Client: The target is a DUF3291 domain-containing protein from Halobacteria.

Target sequence: MDFAWKSFVEPDPQSELQGVVGYLHPLRYRTVPRVLWRTREIEAQLAESSGLIGYALRAKLPQKQFWAVAAWESDESLQTFVESNPHAEVRTALKREMEESWFQRFEVSGEEVPLDIDEALERV

Starting binder sequence: MEEEEEEEDLAELIKDLRKLKRYMRKKKKEYRKSKDPEESKKILKELERLRIILFFILMTIKVVAKKARARGGDGGSSVFFAFFLR

Predicted structure:
Amino acid sequence: MDFAWKSFVEPDPQSELQGVVGYLHPLRYRTVPRVLWRTREIEAQLAESSGLIGYALRAKLPQKQFWAVAAWESDESLQTFVESNPHAEVRTALKREMEESWFQRFEVSGEEVPLDIDEALERV
Amino acid sequence: MEEEEEEEDLAELIKDLRKLKRYMRKKKKEYRKSKDPEESKKILKELERLRIILFFILMTIKVVAKKARARGGDGGSSVFFAFFLR
């Protein structure tokens, strides 16, 4: 099940952006609401941090597999966000509830937005 | 075992669904009472996020309930669906 790219900012085509692609594989189905609830806390942090260009999601619920791709205005904005709470604490807490989870960064230009999950997975 | 895990997961998912629905009703009420445009915008963004969570919880319940029904044969535990769909 693919969720179309949600755009928050229309980037300058020549701008240099920071992409991120990630994968989550929860241990249990009951973990899914916990993940989503924690993500909500992170999204509230995002709304005050600025820098999110857009994102897309993919879910295979029977297999408990989730992918995300996002574009950020800069590496600095992404890094500040990642190192700040609640994101830092949430990441640690959620990792215990995953069988596998990872996120990887890559450079993109504004003209490459919207990002595609399959293409992002090939870059990392 | 997988059967016991599925029943436990379903029960927890339904509990979380009910908690989420209660919280969403609270936020809708706050939105109707709000007179500050900036506060109203924040509540609407919160409600949008909650709707996404609701969608995923409902879909996850559907997946788990389908797995439980298939494993239990033709007479599966439909009482969870009746209780849930009330």

Consultant: Every structure and outcome here is computed rather than measured, so real binding may differ.

Client: What does V63I do in the binder's second helix?

Consultant: It gives a better predicted binder and becomes the reference. V63 rests against the target's Y29 and P62, and isoleucine keeps both while also reaching L61. Its extra carbon probably fills this hydrophobic patch more completely.

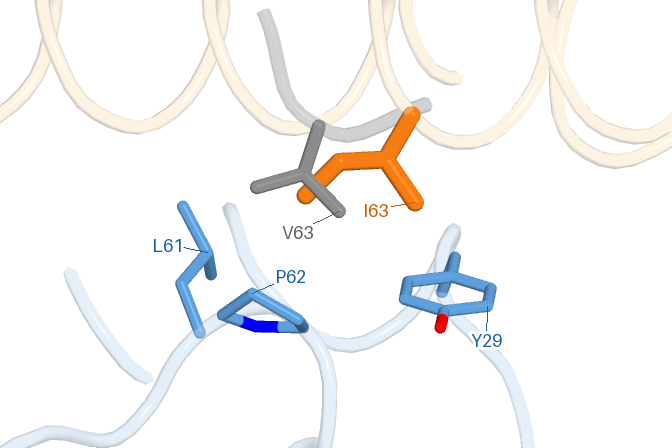
V63I beside the target's Y29, L61 and P62, with the old side chain in gray, the new one in orange and target residues in blue. Each close-up shows one of several predicted models, with close polar atoms joined by dashes; the text goes by what most predictions agree on, which may be fewer bonds.

Client: How about T60D, about a turn earlier in that helix?

Consultant: The variant is a much poorer predicted binder. T60 lies against the target's Y29, but with aspartate there is no reliable placement of the binder, so new contacts cannot be read. A plausible cause is the cost of burying a charge in nonpolar surroundings.

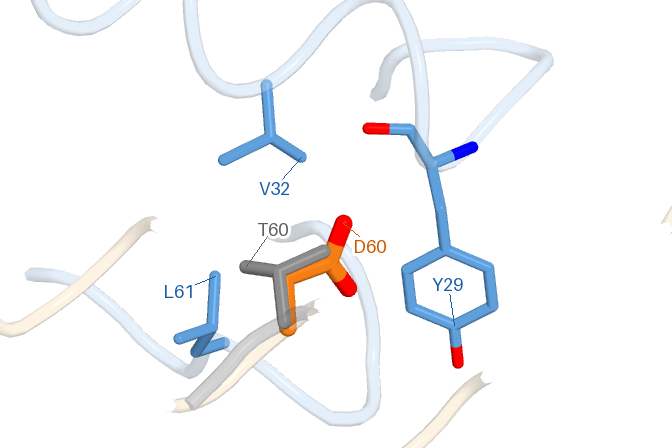
T60D laid onto the reference pose, with the target's Y29, V32 and L61.

Client: And T60F at the same position?

Consultant: This too is a far poorer predicted binder. Phenylalanine retains the target's Y29 and adds V32 and L61. Elsewhere, the binder's D16 leaves the target's P33, and its E12 pairs with the target's R34. I infer that the ring displaces the binder, and that position 60 suits something small and uncharged.

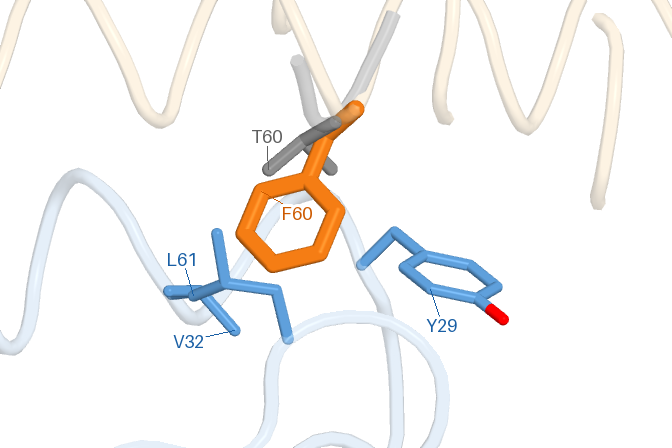
T60F with the target's Y29, V32 and L61.

Client: What happens with F56W, also in the second helix?

Consultant: We get a poorer predicted binder. Both side chains touch the target's M1, F3, L36, A59 and L61, so the contacts alone do not explain the drop. Tryptophan may be too bulky to sit comfortably in this hydrophobic pocket.

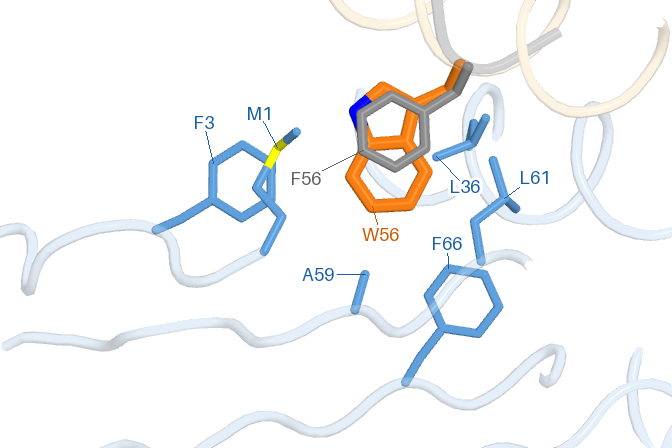
F56W among the target's M1, F3, L36, A59, L61 and F66.

Client: What about K67R, farther along the helix?

Consultant: It is a comparable predicted binder, so K67 stays. Lysine lies along the target's Y29. Arginine does the same and adds hydrogen bonds to Y29 and the backbone of P62. These bring no evident benefit, perhaps because they only replace bonds to water.

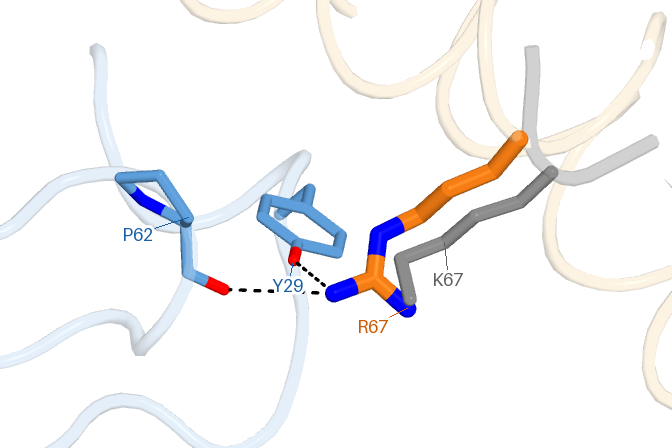
K67R with the target's Y29 and P62.

Client: Suppose we return to position 63 with I63R?

Consultant: That makes a much poorer predicted binder. Isoleucine nestles among the target's Y29, L61 and P62, whereas arginine only grazes Y29. The binder's F56 also loses the target's F3 and A59, and new salt bridges from the first helix to the target's R34 do not compensate. A long, charged side chain appears ill suited to this nonpolar patch.

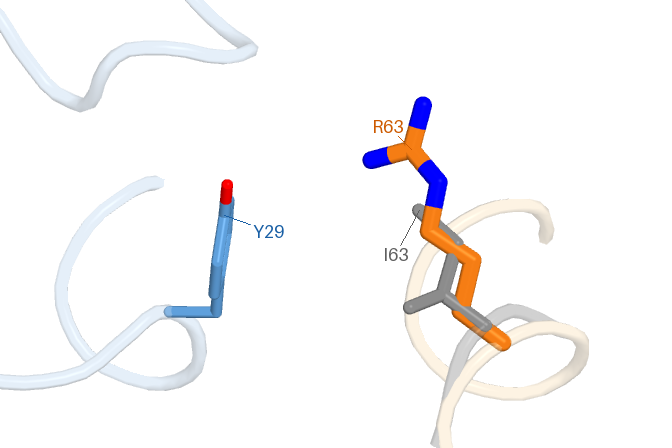
I63R near the target's Y29, with the reference binder laid onto the new pose.

Client: How do L13Y, I52F and M59F fare together?

Consultant: They yield a far poorer predicted binder. In the reference, L13 in the first helix meets the target's Y29, R30 and P33. In the second helix, I52 brushes the target's F3 and M59 touches its L61. The variant has no dependable pose. The added rings could crowd the interface, but no single mutation can be blamed.

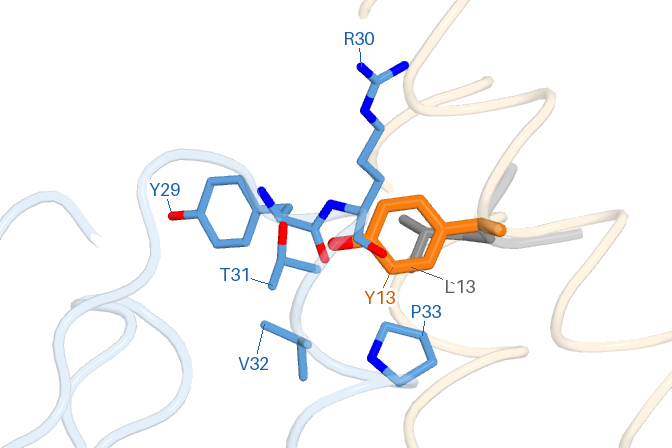
L13Y laid onto the reference pose, with the target's Y29, R30, T31, V32 and P33.

Client: What about combining D9N, E12D and I53V?

Consultant: The result is a much poorer predicted binder. In the first helix, N9 gives up aspartate's salt bridge to the target's R28 and hydrogen bonds to the backbone of R30, while D12 forms a salt bridge with R30. The binder's E5 and E8 lose their bonds to R28 too. In the second helix, the smaller V53 keeps the target's L36 but loses W37 and R40. Either the lost charge pairing or the thinner packing could be responsible.

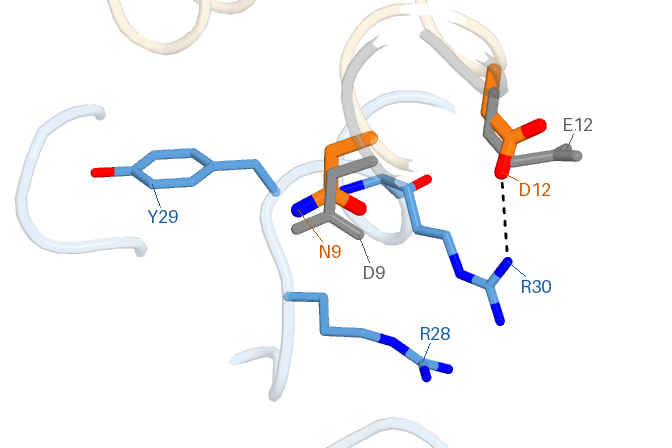
D9N and E12D with the target's R28, Y29 and R30.

Client: And I57F, in the second helix?

Consultant: It is a far poorer predicted binder. Either residue touches the target's P33, but with phenylalanine the binder's D16 loses that proline and its E12 pairs with the target's R34. The same shift accompanies T60F, which suggests that a large ring in this stretch pushes the first helix out of place.

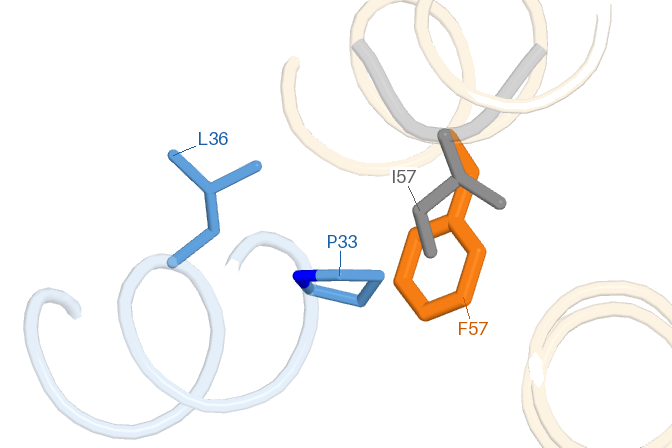
I57F with the target's P33 and L36.

Client: What does E8W do in the first helix?

Consultant: It leaves us with a poorer predicted binder. Glutamate forms a salt bridge with the target's R28, while tryptophan makes only glancing contact with R30. A large hydrophobic ring with little to cover is probably a poor match for this polar spot.

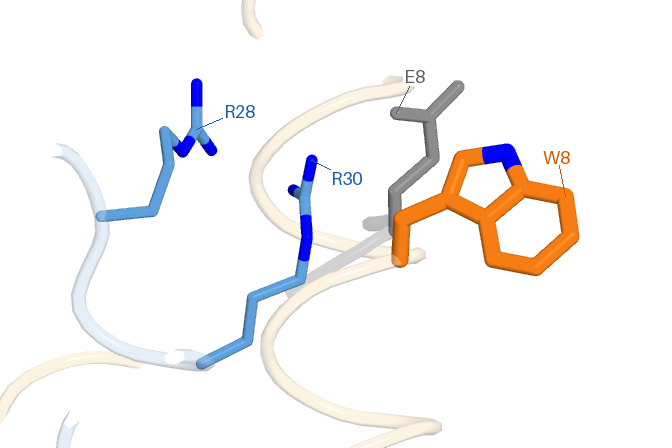
E8W with the target's R28 and R30.

Client: How about D9W, E46D and I63V together?

Consultant: That is about as good a predicted binder as the reference, and it is not carried forward. The pose, however, is different. W9 gives up the target's R28 and lies against R30, R34 and E97, hydrogen bonding to the last. D46 preserves the salt bridge to the target's R40, and V63 has no lasting target contact. With the binder repositioned, the tie says little about each mutation in the original pose.

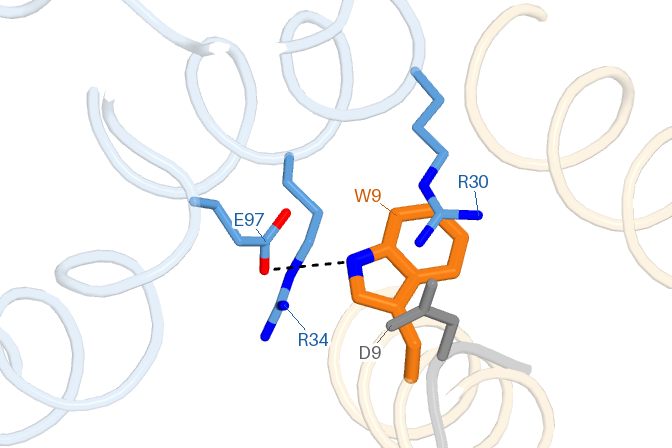
D9W with the target's R30, R34 and E97, with the reference binder laid onto the new pose.

Client: What about D9T alone?

Consultant: The variant is a poorer predicted binder. Threonine touches the target's Y29 and R30 but cannot replace aspartate's salt bridge to R28. The binder's E5 and E8 let go of R28 as well, so D9 seems to help hold that arginine in an acidic cluster.

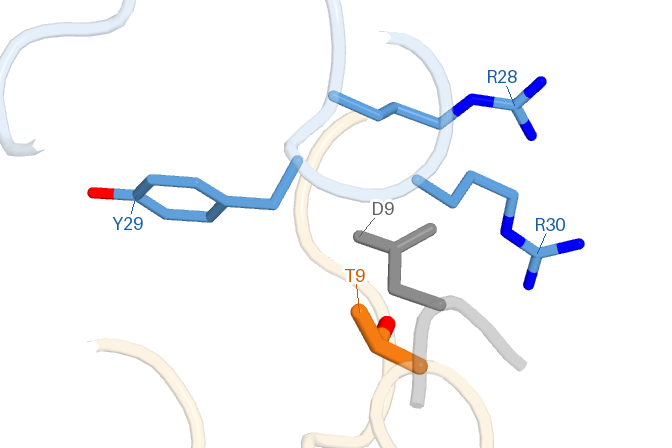
D9T with the target's R28, Y29 and R30.

Client: And D9W by itself?

Consultant: Alone, it makes a much poorer predicted binder. The salt bridge to the target's R28 goes and the pose changes again, with W9 against R30 and R34 and hydrogen bonded to E97. The earlier tie therefore appears to depend on E46D, I63V or both, though the contacts do not show why.

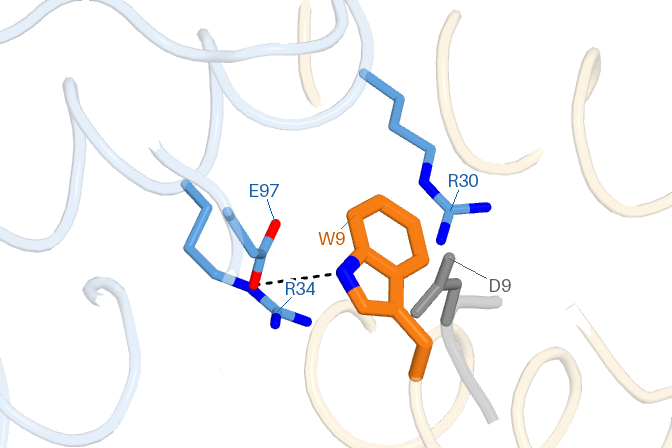
D9W alone with the target's R30, R34 and E97, with the reference binder laid onto the new pose.

Client: What happens with F56M?

Consultant: It produces a far better predicted binder, which becomes the reference. Methionine keeps the target's M1, F3, L36 and L61 and drops A59, while the binder's L20 gains contact with the target's W37. Since tryptophan does worse than phenylalanine here, I infer that the pocket prefers a slim, flexible hydrophobic chain, which may let both helices settle against the target.

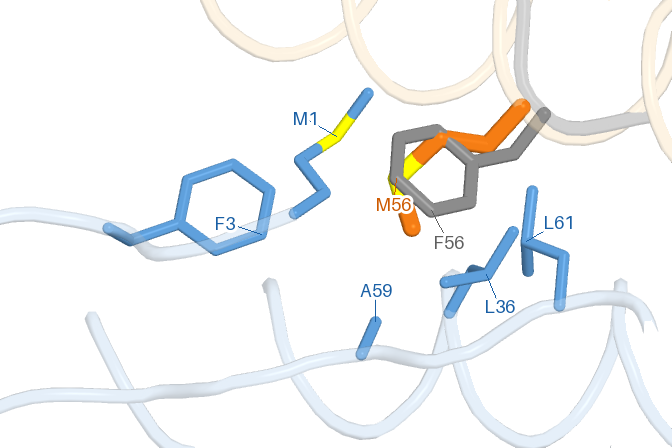
F56M among the target's M1, F3, L36, A59 and L61.

Client: How does the combination of D16A, E46D and R49K do?

Consultant: It is a better predicted binder, and the new reference carries all three. A16 stays on the target's P33, now without a charge beside that nonpolar ring. D46 keeps the salt bridge to the target's R40. Where R49 only skims the target's R40, E43 and A44, K49 lies against R40 and pairs with E43. The binder's Y23 and L50 also engage R40, although its D9 loses a hydrogen bond to the backbone of the target's Y29. A closer fit around R40 may explain the gain, but the credit belongs to the set.

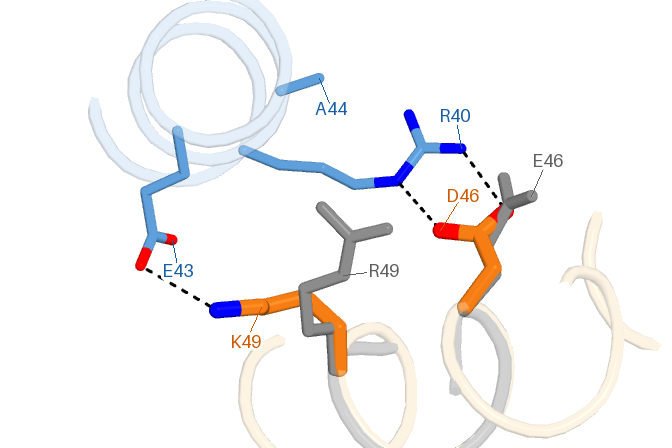
R49K and E46D with the target's R40, E43 and A44.

Client: What about E6D, S34E and I53M?

Consultant: They give an equally good predicted binder, and the reference stands. Position 6 in the first helix and position 34 in a binder loop make no sustained target contact before or after. M53 keeps isoleucine's contacts with the target's L36 and R40 and adds W37. In this company, at least, another sizeable hydrophobic residue seems acceptable there.

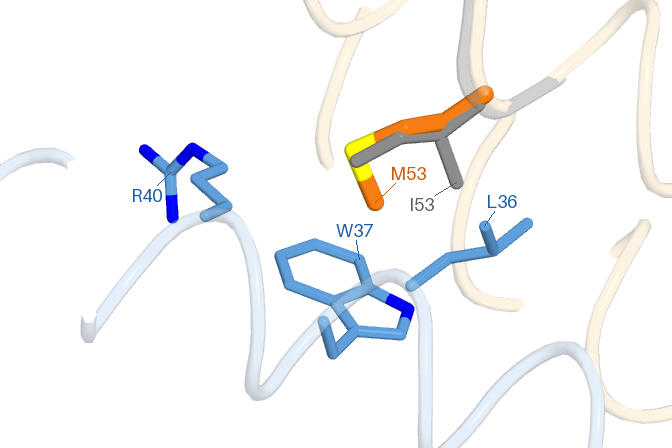
I53M with the target's L36, W37 and R40.

Client: And E8Q?

Consultant: As a predicted binder it is on a par with the reference, so E8 remains. Glutamine loses the salt bridge to the target's R28 and rests on R30, which gains salt bridges from the binder's E5 and D9. The neighboring acids may compensate. This suggests that the lost charge alone does not explain E8W, and that bulk or polarity matters too.

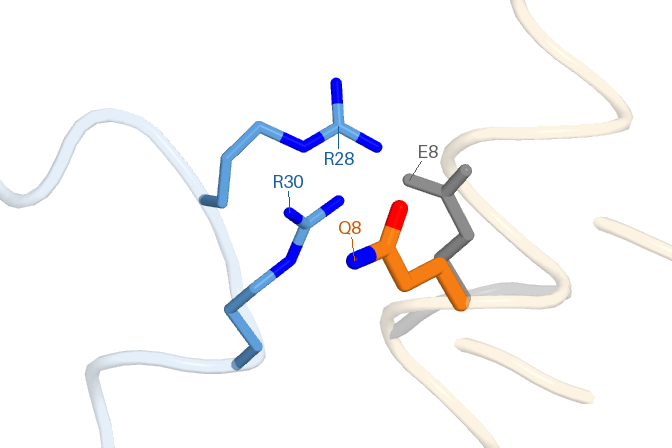
E8Q with the target's R28 and R30.

Client: What do E12P, L50F and I52K do together?

Consultant: They make a poorer predicted binder. P12 still touches the target's R30, and F50 meets W37 and R40 as leucine does, but K52 loses isoleucine's contact with the target's F3. The binder's E5 leaves the target's R28, and its E8 trades the salt bridge there for packing and contacts with the target's Y29. Proline may distort the first helix, and lysine is a poor partner for F3, but their effects cannot be separated.

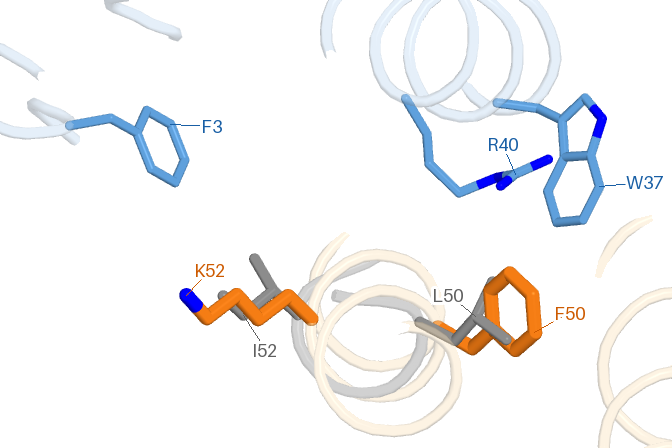
L50F and I52K with the target's F3, W37 and R40.

Client: What about L58I, in the second helix?

Consultant: It is neither a better nor a poorer predicted binder, and L58 stays. Neither side chain holds a contact with the target, so this conservative swap probably leaves the interface alone.

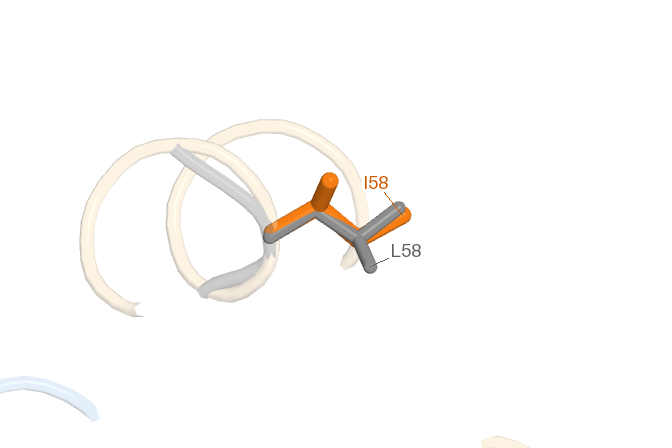
L58I, with no target residue close enough to be drawn.

Client: Which design comes out best overall?

Consultant: The one carrying D16A, E46D, R49K, F56M and I63 from the V63I mutation. It is a far better predicted binder than the starting design, and its interface is modelled with confidence.

Final binder sequence: MEEEEEEEDLAELIKALRKLKRYMRKKKKEYRKSKDPEESKKILKDLEKLRIILFMILMTIKIVAKKARARGGDGGSSVFFAFFLR

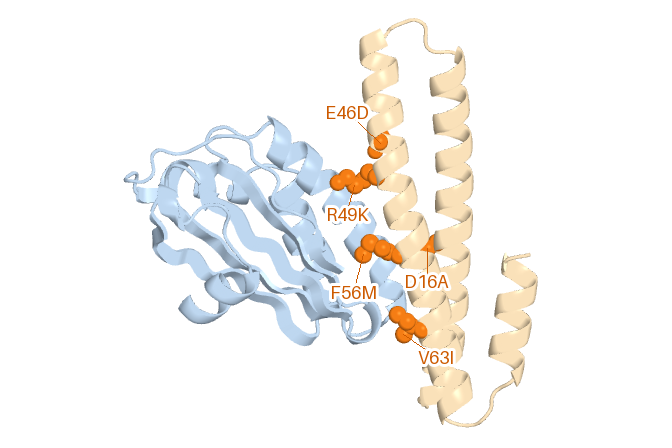
The whole final complex, with the target in pale blue, the binder in pale orange and the side chains that differ from the start as orange spheres.

Client: So what does this target want from a binder?

Consultant: The predictions favor a hydrophobic face of carefully sized side chains, mostly on the binder's second helix. The clearest preferences are flexible methionine at 56, against the target's M1, F3, L36 and L61, and isoleucine at 63, against its Y29, L61 and P62. Between them, the binder's I57 fits the target's P33, and its small, uncharged T60 fits Y29 and V32. The binder's L13, L20, L50 and I53 extend this face over the target's P33, L36 and W37, though none is tested alone.

Around that face, they favor complementary charges. The binder's D9 pairs with the target's R28, while position 8 accepts glutamate or glutamine. The binder's D46 and K49 pair with the target's R40 and E43 respectively, and are supported only as a set with A16.

They disfavor tryptophan at binder positions 8 and 56, phenylalanine at 57 and 60, aspartate at 60, arginine at 63, and replacing D9 on its own with threonine or tryptophan. Extra contacts do not reliably help, and on this target the predictions favor a side chain that fits over one that simply touches more.